# Antibody recognition of a betaproteobacterial HMA domain

The site on this HMA domain-containing protein from Betaproteobacteria poses a mixed chemical problem. A helix and its neighbouring loops and strand present exposed backbone alongside arginine and lysine, whose positive charges sit on long hydrocarbon stems. A binder must accommodate both polar and nonpolar surface.

Target sequence: MIALEVNDMTCGHCARTITKAVNATDRNAKVTIDLSQHVVTIEPVMAIAEDLSSAVREAGCTRVPRCRPLP

Starting antibody Fv: VH: QVQLQESGAGLVKPSETLSLTCGVAGGSVSDKFWSWIRQPPGKGLEWIGEILYNSVIGYNPSLKSRVTISVDTSKSQFSLKLSSVTAADTAVYYCARSDEDDSGEYYIAYWGQGTLVTVSS VL: DIQMTQSPSILSASVGDRVTITCRASQSVYRSLAWYQQKPGKAPTLVIYDASTLYSGVPSRFSGTESGTEFTLTISSLQPDDFATYYCQQSYNYPVTFGQGTKLEIK

Predicted complex (target, then binder):
Amino acid sequence: MIALEVNDMTCGHCARTITKAVNATDRNAKVTIDLSQHVVTIEPVMAIAEDLSSAVREAGCTRVPRCRPLP
Amino acid sequence: QVQLQESGAGLVKPSETLSLTCGVAGGSVSDKFWSWIRQPPGKGLEWIGEILYNSVIGYNPSLKSRVTISVDTSKSQFSLKLSSVTAADTAVYYCARSDEDDSGEYYIAYWGQGTLVTVSS
Amino acid sequence: DIQMTQSPSILSASVGDRVTITCRASQSVYRSLAWYQQKPGKAPTLVIYDASTLYSGVPSRFSGTESGTEFTLTISSLQPDDFATYYCQQSYNYPVTFGQGTKLEIK
């Protein structure tokens, strides 16, 4: 069980992007998203915690335009 | 062209488990978001939950303790289990595919036909 | 949970009328708003997503607008096929939530 705080995860699109990234790293891992607390919880199956942390950070939410007001 | 079809028992006794399967034709079950939505007769739509492969993005908090959604890629199916049902769980149940376009815009364009599940003694 | 409130609950109109249905979110959902049409005994069908983008195959008489937390669906010239129930739906936050519906009836 790994819990990661992702402070820029503010909307459903970002949650979906992070879930895809985790599943690409650990196919059978279970992901639970809490948008109100900005927390991603992962139950790993194959990957180690560092690999999953890196996948979440690299996915990020900074390039997800639907999670913020349009300019 | 993706087609979805719900199947399962249409009558469930109170306190038992409602179990439905959605068959997926004309597209991959992998790498897509799959949803269950229900509608009590004469009432509005209620989102139940959404899954990507083995990860549940979320369940409706009102159902969270009773709901399980799962995917079987070998059979091109995903399923819903709702435990401890009451008459309040009587509804038409829809399976659906949630999509995002290239710009990340979210929508639900592919719905099954819906199946009525009645909870009655 | 983000509550979506539609008005009116029932709208009576005649063929050829311009009709507007309103959906208000309890907090900002930005552009993460869709409109669905549902006819009796049928599954919902997508009309508009991303607040104002017309789904493929939907007639151009349908349009959507936004202002803050208030969203509208407009049908510029009502046709017989348009009598149905309409739902808005937000996908900004989980759980995904729908408005309670607006039934558009023949006058």

Numbering is sequential along each chain and follows no antibody scheme. All structures and outcomes are model predictions, and experiments might show something different.

In the starting design, the initial lead, heavy-chain Phe33 and Glu100 meet target Arg16 and Lys20, while the second heavy-chain binding loop contacts the stretch from target Thr19 to Val31. The light chain reaches target Gly12 and Arg66.

## Heavy-chain serine in place of Asp31, glutamine in place of Tyr53 and aspartate in place of Ser55

The modelled interface deteriorates. Tyr53 lies against target Arg27 and Asn28, hydrogen-bonding to the latter, whereas glutamine only grazes Asn23 and Arg27. Aspartate keeps one of serine's two bonds to the target backbone, and position 31 makes no lasting contact either way. Either loss could contribute.

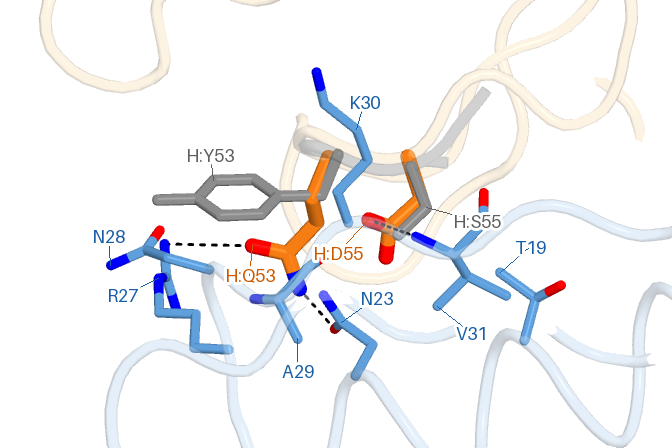
Heavy-chain Asp55 and Gln53 near target Arg27, Asn28 and Val31, with old side chains gray, new ones orange and target residues blue. Each close-up shows one of several predicted models, with close polar atoms joined by dashes; the description keeps to bonds found in a majority of the models.

## Heavy-chain aspartate in place of Phe33 and tyrosine in place of Gly104; light-chain arginine in place of Tyr30

This design is far less likely to bind, by the model, and cannot be placed reliably. In the current lead, Phe33 covers target Arg16 and Lys20, Gly104 skims His13 and Arg66, and Tyr30 touches Pro69. Lost aromatic packing, crowding and charge repulsion are all plausible causes.

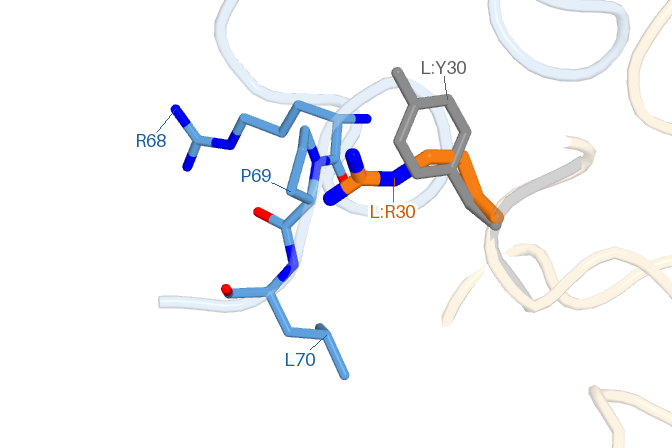
Light-chain Arg30, overlaid on the earlier pose, near target Arg68, Pro69 and Leu70.

## Heavy-chain aspartate in place of Asn54

The modelled interface is essentially unchanged, and asparagine stays. Its hydrogen bond to the backbone of target Asn28 gives way to a faint contact with Lys30, suggesting that this bond is dispensable here.

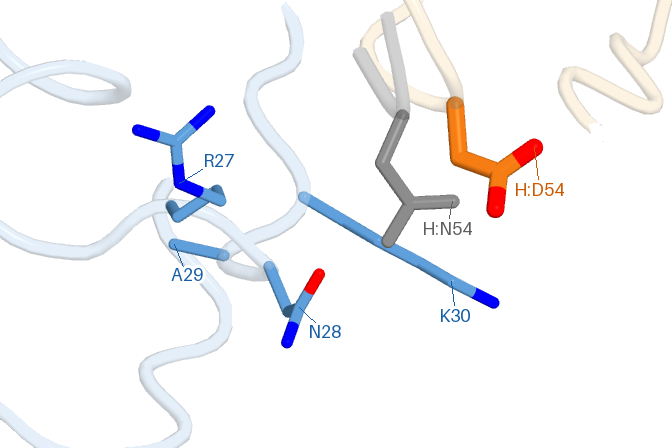
Heavy-chain Asp54 near target Asn28 and Lys30.

## Heavy-chain leucine in place of Tyr53; light-chain methionine in place of Val96

The modelled interface improves, and both substitutions enter the current lead. Leucine keeps tyrosine's contact with target Arg27 but gives up Asn28. Heavy-chain Leu52 gains target Asn23, while heavy-chain Ser55 loses its bond to target Ala29. Neither residue at position 96 steadily touches the target, and the contacts leave the gain unexplained.

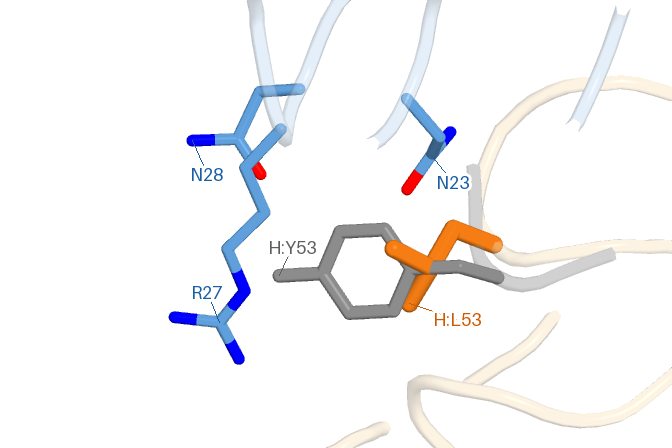
Heavy-chain Leu53 near target Asn23, Arg27 and Asn28.

## Heavy-chain aspartate in place of Ser55; light-chain phenylalanine in place of Tyr94

By the model, binding becomes less likely. Aspartate keeps the bond to target Val31 and adds contact with Thr19 and Lys30, while phenylalanine extends from target Gly12 to Arg16 and Leu35. However, heavy-chain Leu52 and Asn54 lose target Asn23 and Asn28, which may outweigh the additions.

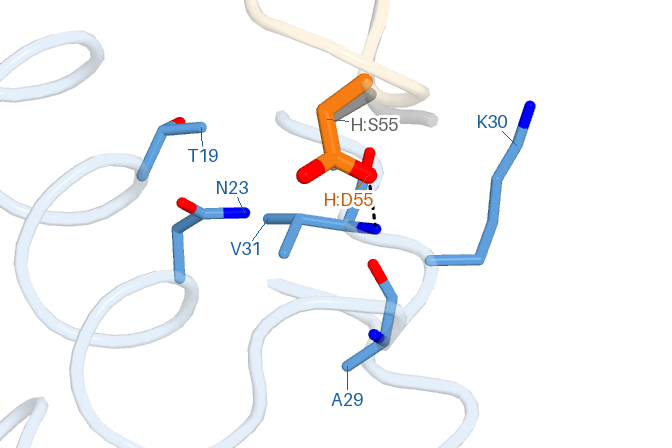
Heavy-chain Asp55 beside target Thr19, Lys30 and Val31.

## Heavy-chain methionine in place of Ser55; light-chain arginine in place of Tyr94

The modelled interface deteriorates sharply. Methionine touches more of the target, but its side chain cannot reproduce serine's hydrogen bond to the backbone of target Val31. Arginine keeps contact with target Gly12 but brings positive charge close to Arg16. Both changes may be costly.

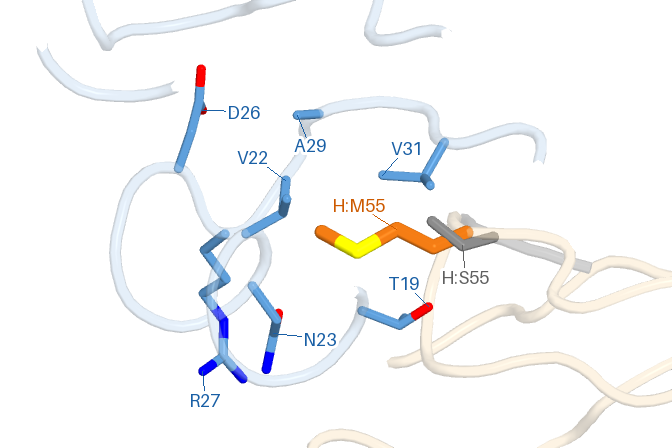
Heavy-chain Met55 among target Thr19, Val22, Asn23 and Val31.

## Heavy-chain phenylalanine in place of Glu50

Binding is much less likely, by the model, and no dependable arrangement emerges. Glu50 forms a salt bridge with target Arg16 in the current lead. Phenylalanine removes that charge and adds a bulky ring that may not fit.

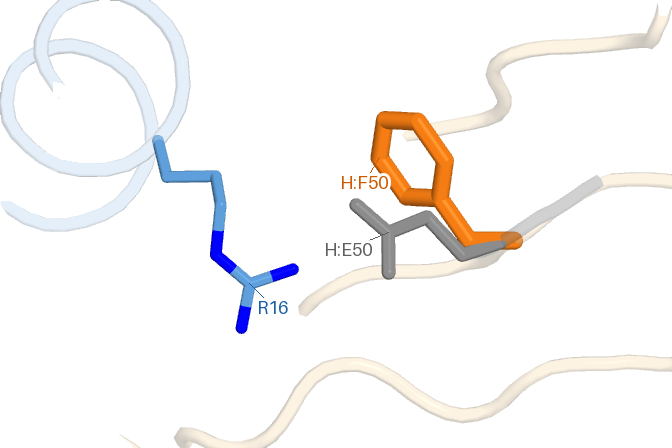
Heavy-chain Phe50, overlaid on the earlier pose, near target Arg16.

## Heavy-chain tyrosine in place of Ile57; light-chain glutamate in place of Arg31 and asparagine in place of Tyr94

Together these make the modelled interface deteriorate, although glutamate turns a like-charge encounter with target Arg66 into a salt bridge. Position 57 leaves target Thr19 for Gly12, Ala15, Arg16 and Ile33. Asparagine loses the ring's contact with target Gly12, and heavy-chain Phe33 parts from target Lys20. The displaced packing may cost more than the charge pair returns.

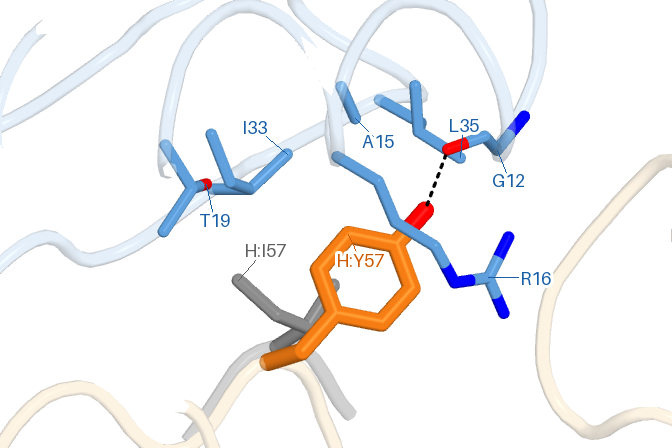
Heavy-chain Tyr57 near target Gly12, Ala15, Arg16 and Ile33.

## Heavy-chain threonine in place of Ser55 and aspartate in place of both Glu105 and Tyr106

The model rates this design less likely to bind. Threonine preserves the bond to target Val31, and Asp105 loses the salt bridge to target Arg66. Asp106 exchanges aromatic contact with target Arg16 for a salt bridge and also bonds to His13. No single cause can be isolated.

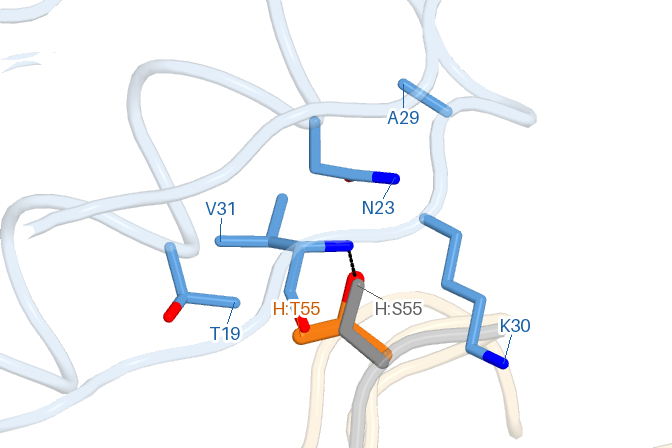
Heavy-chain Thr55 beside target Thr19 and Val31.

## Heavy-chain aspartate in place of Glu105

The modelled interface holds level, so the current lead stands. The shorter acid still pairs with target Arg66 but no longer lies along it. This substitution alone is therefore unlikely to explain the preceding result.

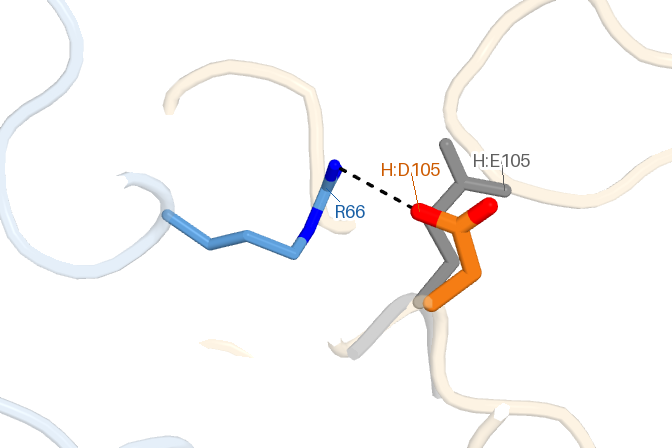
Heavy-chain Asp105 beside target Arg66.

## Heavy-chain tyrosine in place of Leu52

Binding is about as likely as before, by the model, and leucine stays. Both side chains cover target Thr19, Lys20 and Asn23, so this position appears to accept a ring. The salt bridge from heavy-chain Glu50 to target Arg16 disappears without evident net cost.

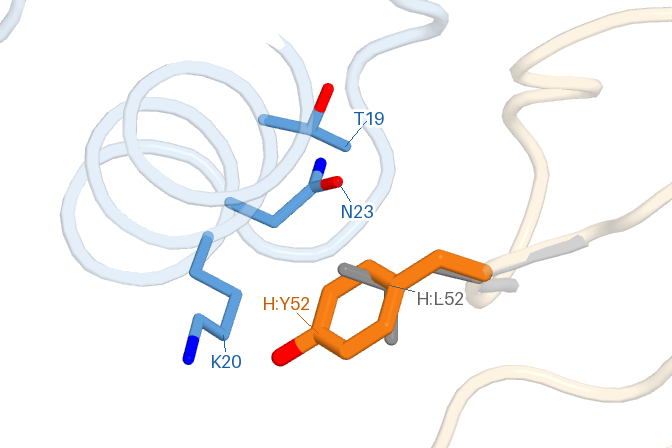
Heavy-chain Tyr52 near target Thr19, Lys20 and Asn23.

## Heavy-chain alanine in place of Glu105

The modelled interface improves, and alanine joins the current lead. It gives up the salt bridge and scarcely reaches target Arg66, but heavy-chain Ser103 now hydrogen-bonds to that arginine. A small, uncharged side chain may let the loop settle more favorably.

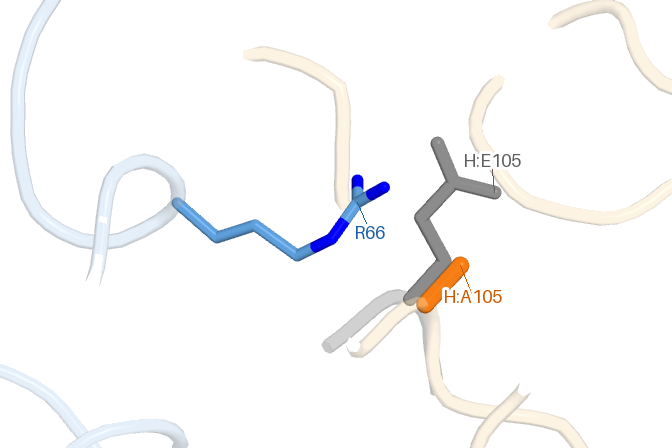
Heavy-chain Ala105 near target Arg66.

## Heavy-chain serine in place of Leu53, leucine in place of Ile57 and aspartate in place of Glu100

This design is more likely to bind, by the model, and all three substitutions carry forward. Serine trades packing against target Arg27 for a hydrogen bond to its backbone. Leu57 reaches target Arg16 as well as Thr19. Aspartate retains the salt bridge to target Arg16 but drops the one to Lys20. Their individual contributions are unresolved.

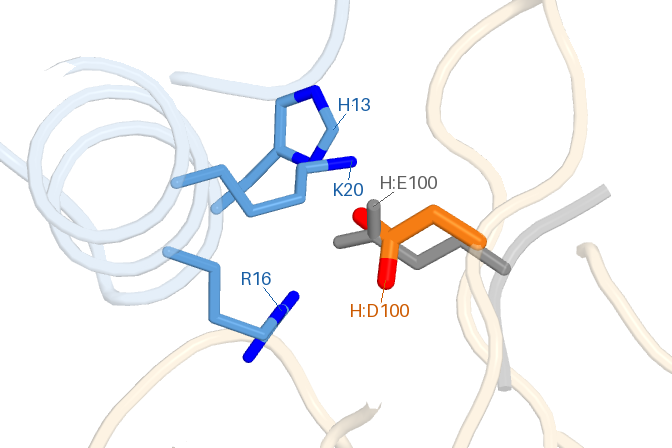
Heavy-chain Asp100 near target His13, Arg16 and Lys20.

## Heavy-chain serine in place of Asn54, isoleucine in place of Leu57 and glycine in place of Ala105

A large deterioration of the modelled interface follows. Serine loses the backbone bond to target Asn28, and isoleucine keeps target Thr19 but loses Arg16. Glycine, like alanine, only brushes target Arg66, though it may loosen the loop.

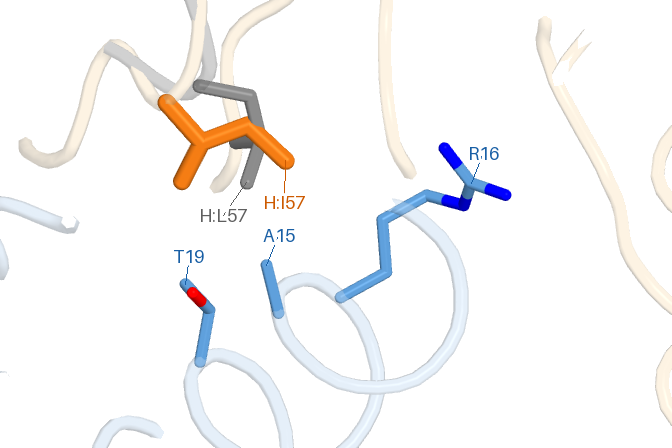
Heavy-chain Ile57 near target Ala15, Arg16 and Thr19.

## Heavy-chain isoleucine in place of Leu57; light-chain histidine in place of Tyr94

By the model, this pair makes binding far less likely. Isoleucine touches target Ala15 instead of Arg16. Histidine meets target Leu35, abandoning tyrosine's contact with Gly12 and hydrogen bond to Arg16. That arginine also switches its salt bridge from heavy-chain Asp100 to Glu50. A poorer enclosure of target Arg16 is a plausible explanation.

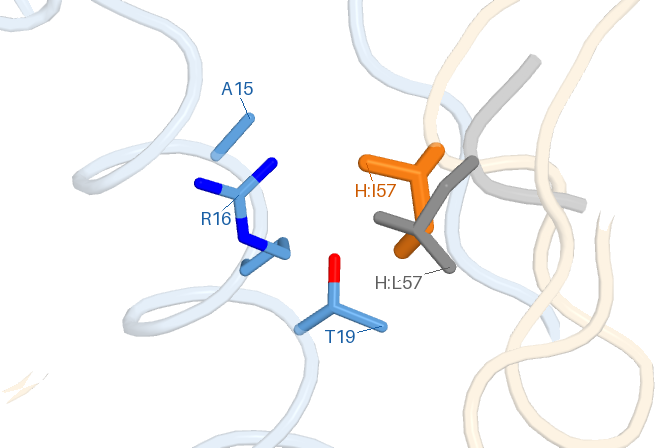
Heavy-chain Ile57 beside target Ala15, Arg16 and Thr19.

## Heavy-chain tyrosine in place of Ser55

The modelled interface deteriorates greatly. Tyrosine rests against target Thr19 and Val31 but loses serine's bond to the Val31 backbone, and heavy-chain Ser53 loses its bond to target Arg27. The ring probably prevents the loop's close approach.

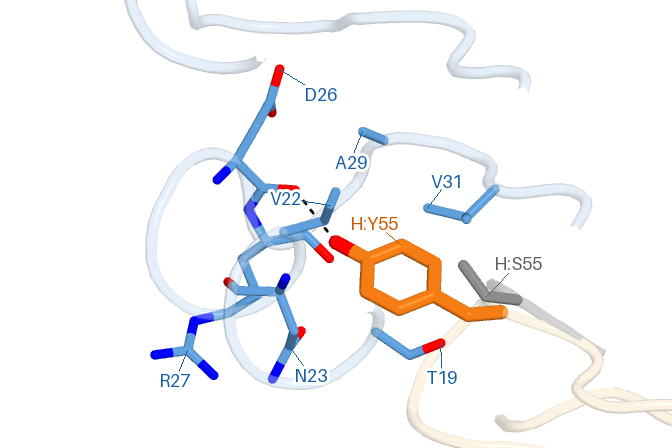
Heavy-chain Tyr55 near target Thr19, Arg27 and Val31.

## What the predictions favor

The best design is far more likely to bind than the start, by the model. It carries heavy-chain Ser53, Leu57, Asp100 and Ala105 with light-chain Met96, and its interface is confidently predicted.

Final sequence: VH: QVQLQESGAGLVKPSETLSLTCGVAGGSVSDKFWSWIRQPPGKGLEWIGEILSNSVLGYNPSLKSRVTISVDTSKSQFSLKLSSVTAADTAVYYCARSDDDDSGAYYIAYWGQGTLVTVSS VL: DIQMTQSPSILSASVGDRVTITCRASQSVYRSLAWYQQKPGKAPTLVIYDASTLYSGVPSRFSGTESGTEFTLTISSLQPDDFATYYCQQSYNYPMTFGQGTKLEIK

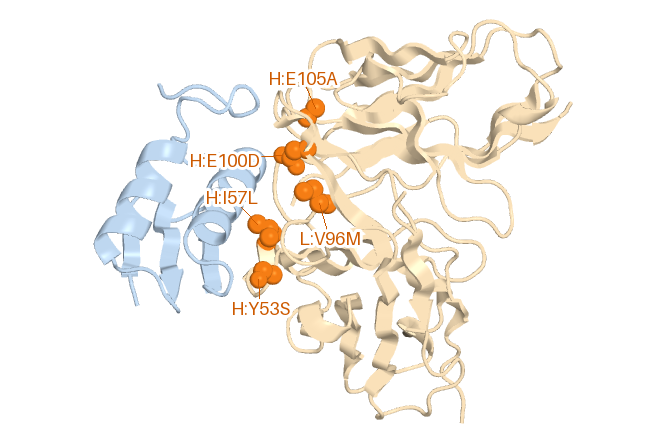
The final complex, with the target pale blue, the binder pale orange and side chains that differ from the start as orange spheres.

The predictions favor surrounding target Arg16 with both nonpolar surface and polar partners. Heavy-chain Phe33, Leu57 and Tyr106 provide packing, heavy-chain Asp100 supplies negative charge, and light-chain Tyr94 adds a hydrogen bond. Alongside, light-chain Tyr92 pairs backbone to backbone with target Gly12, and heavy-chain position 52 covers the helix with either leucine or tyrosine.

Along the target backbone from Arg27 to Val31, the favored heavy-chain residues are small hydrogen-bonding ones, most clearly Ser55. Near target Arg66, alanine is preferred to an acid at heavy-chain position 105, leaving heavy-chain Ser103 and light-chain Asp50 to engage the arginine.

The predictions disfavor bulky rings at heavy-chain positions 50 and 55. Designs replacing heavy-chain Phe33 or Leu57, or light-chain Tyr94, also fare poorly, though always with other substitutions present. Even on this positively charged surface, an added salt bridge does not assure a better modelled interface.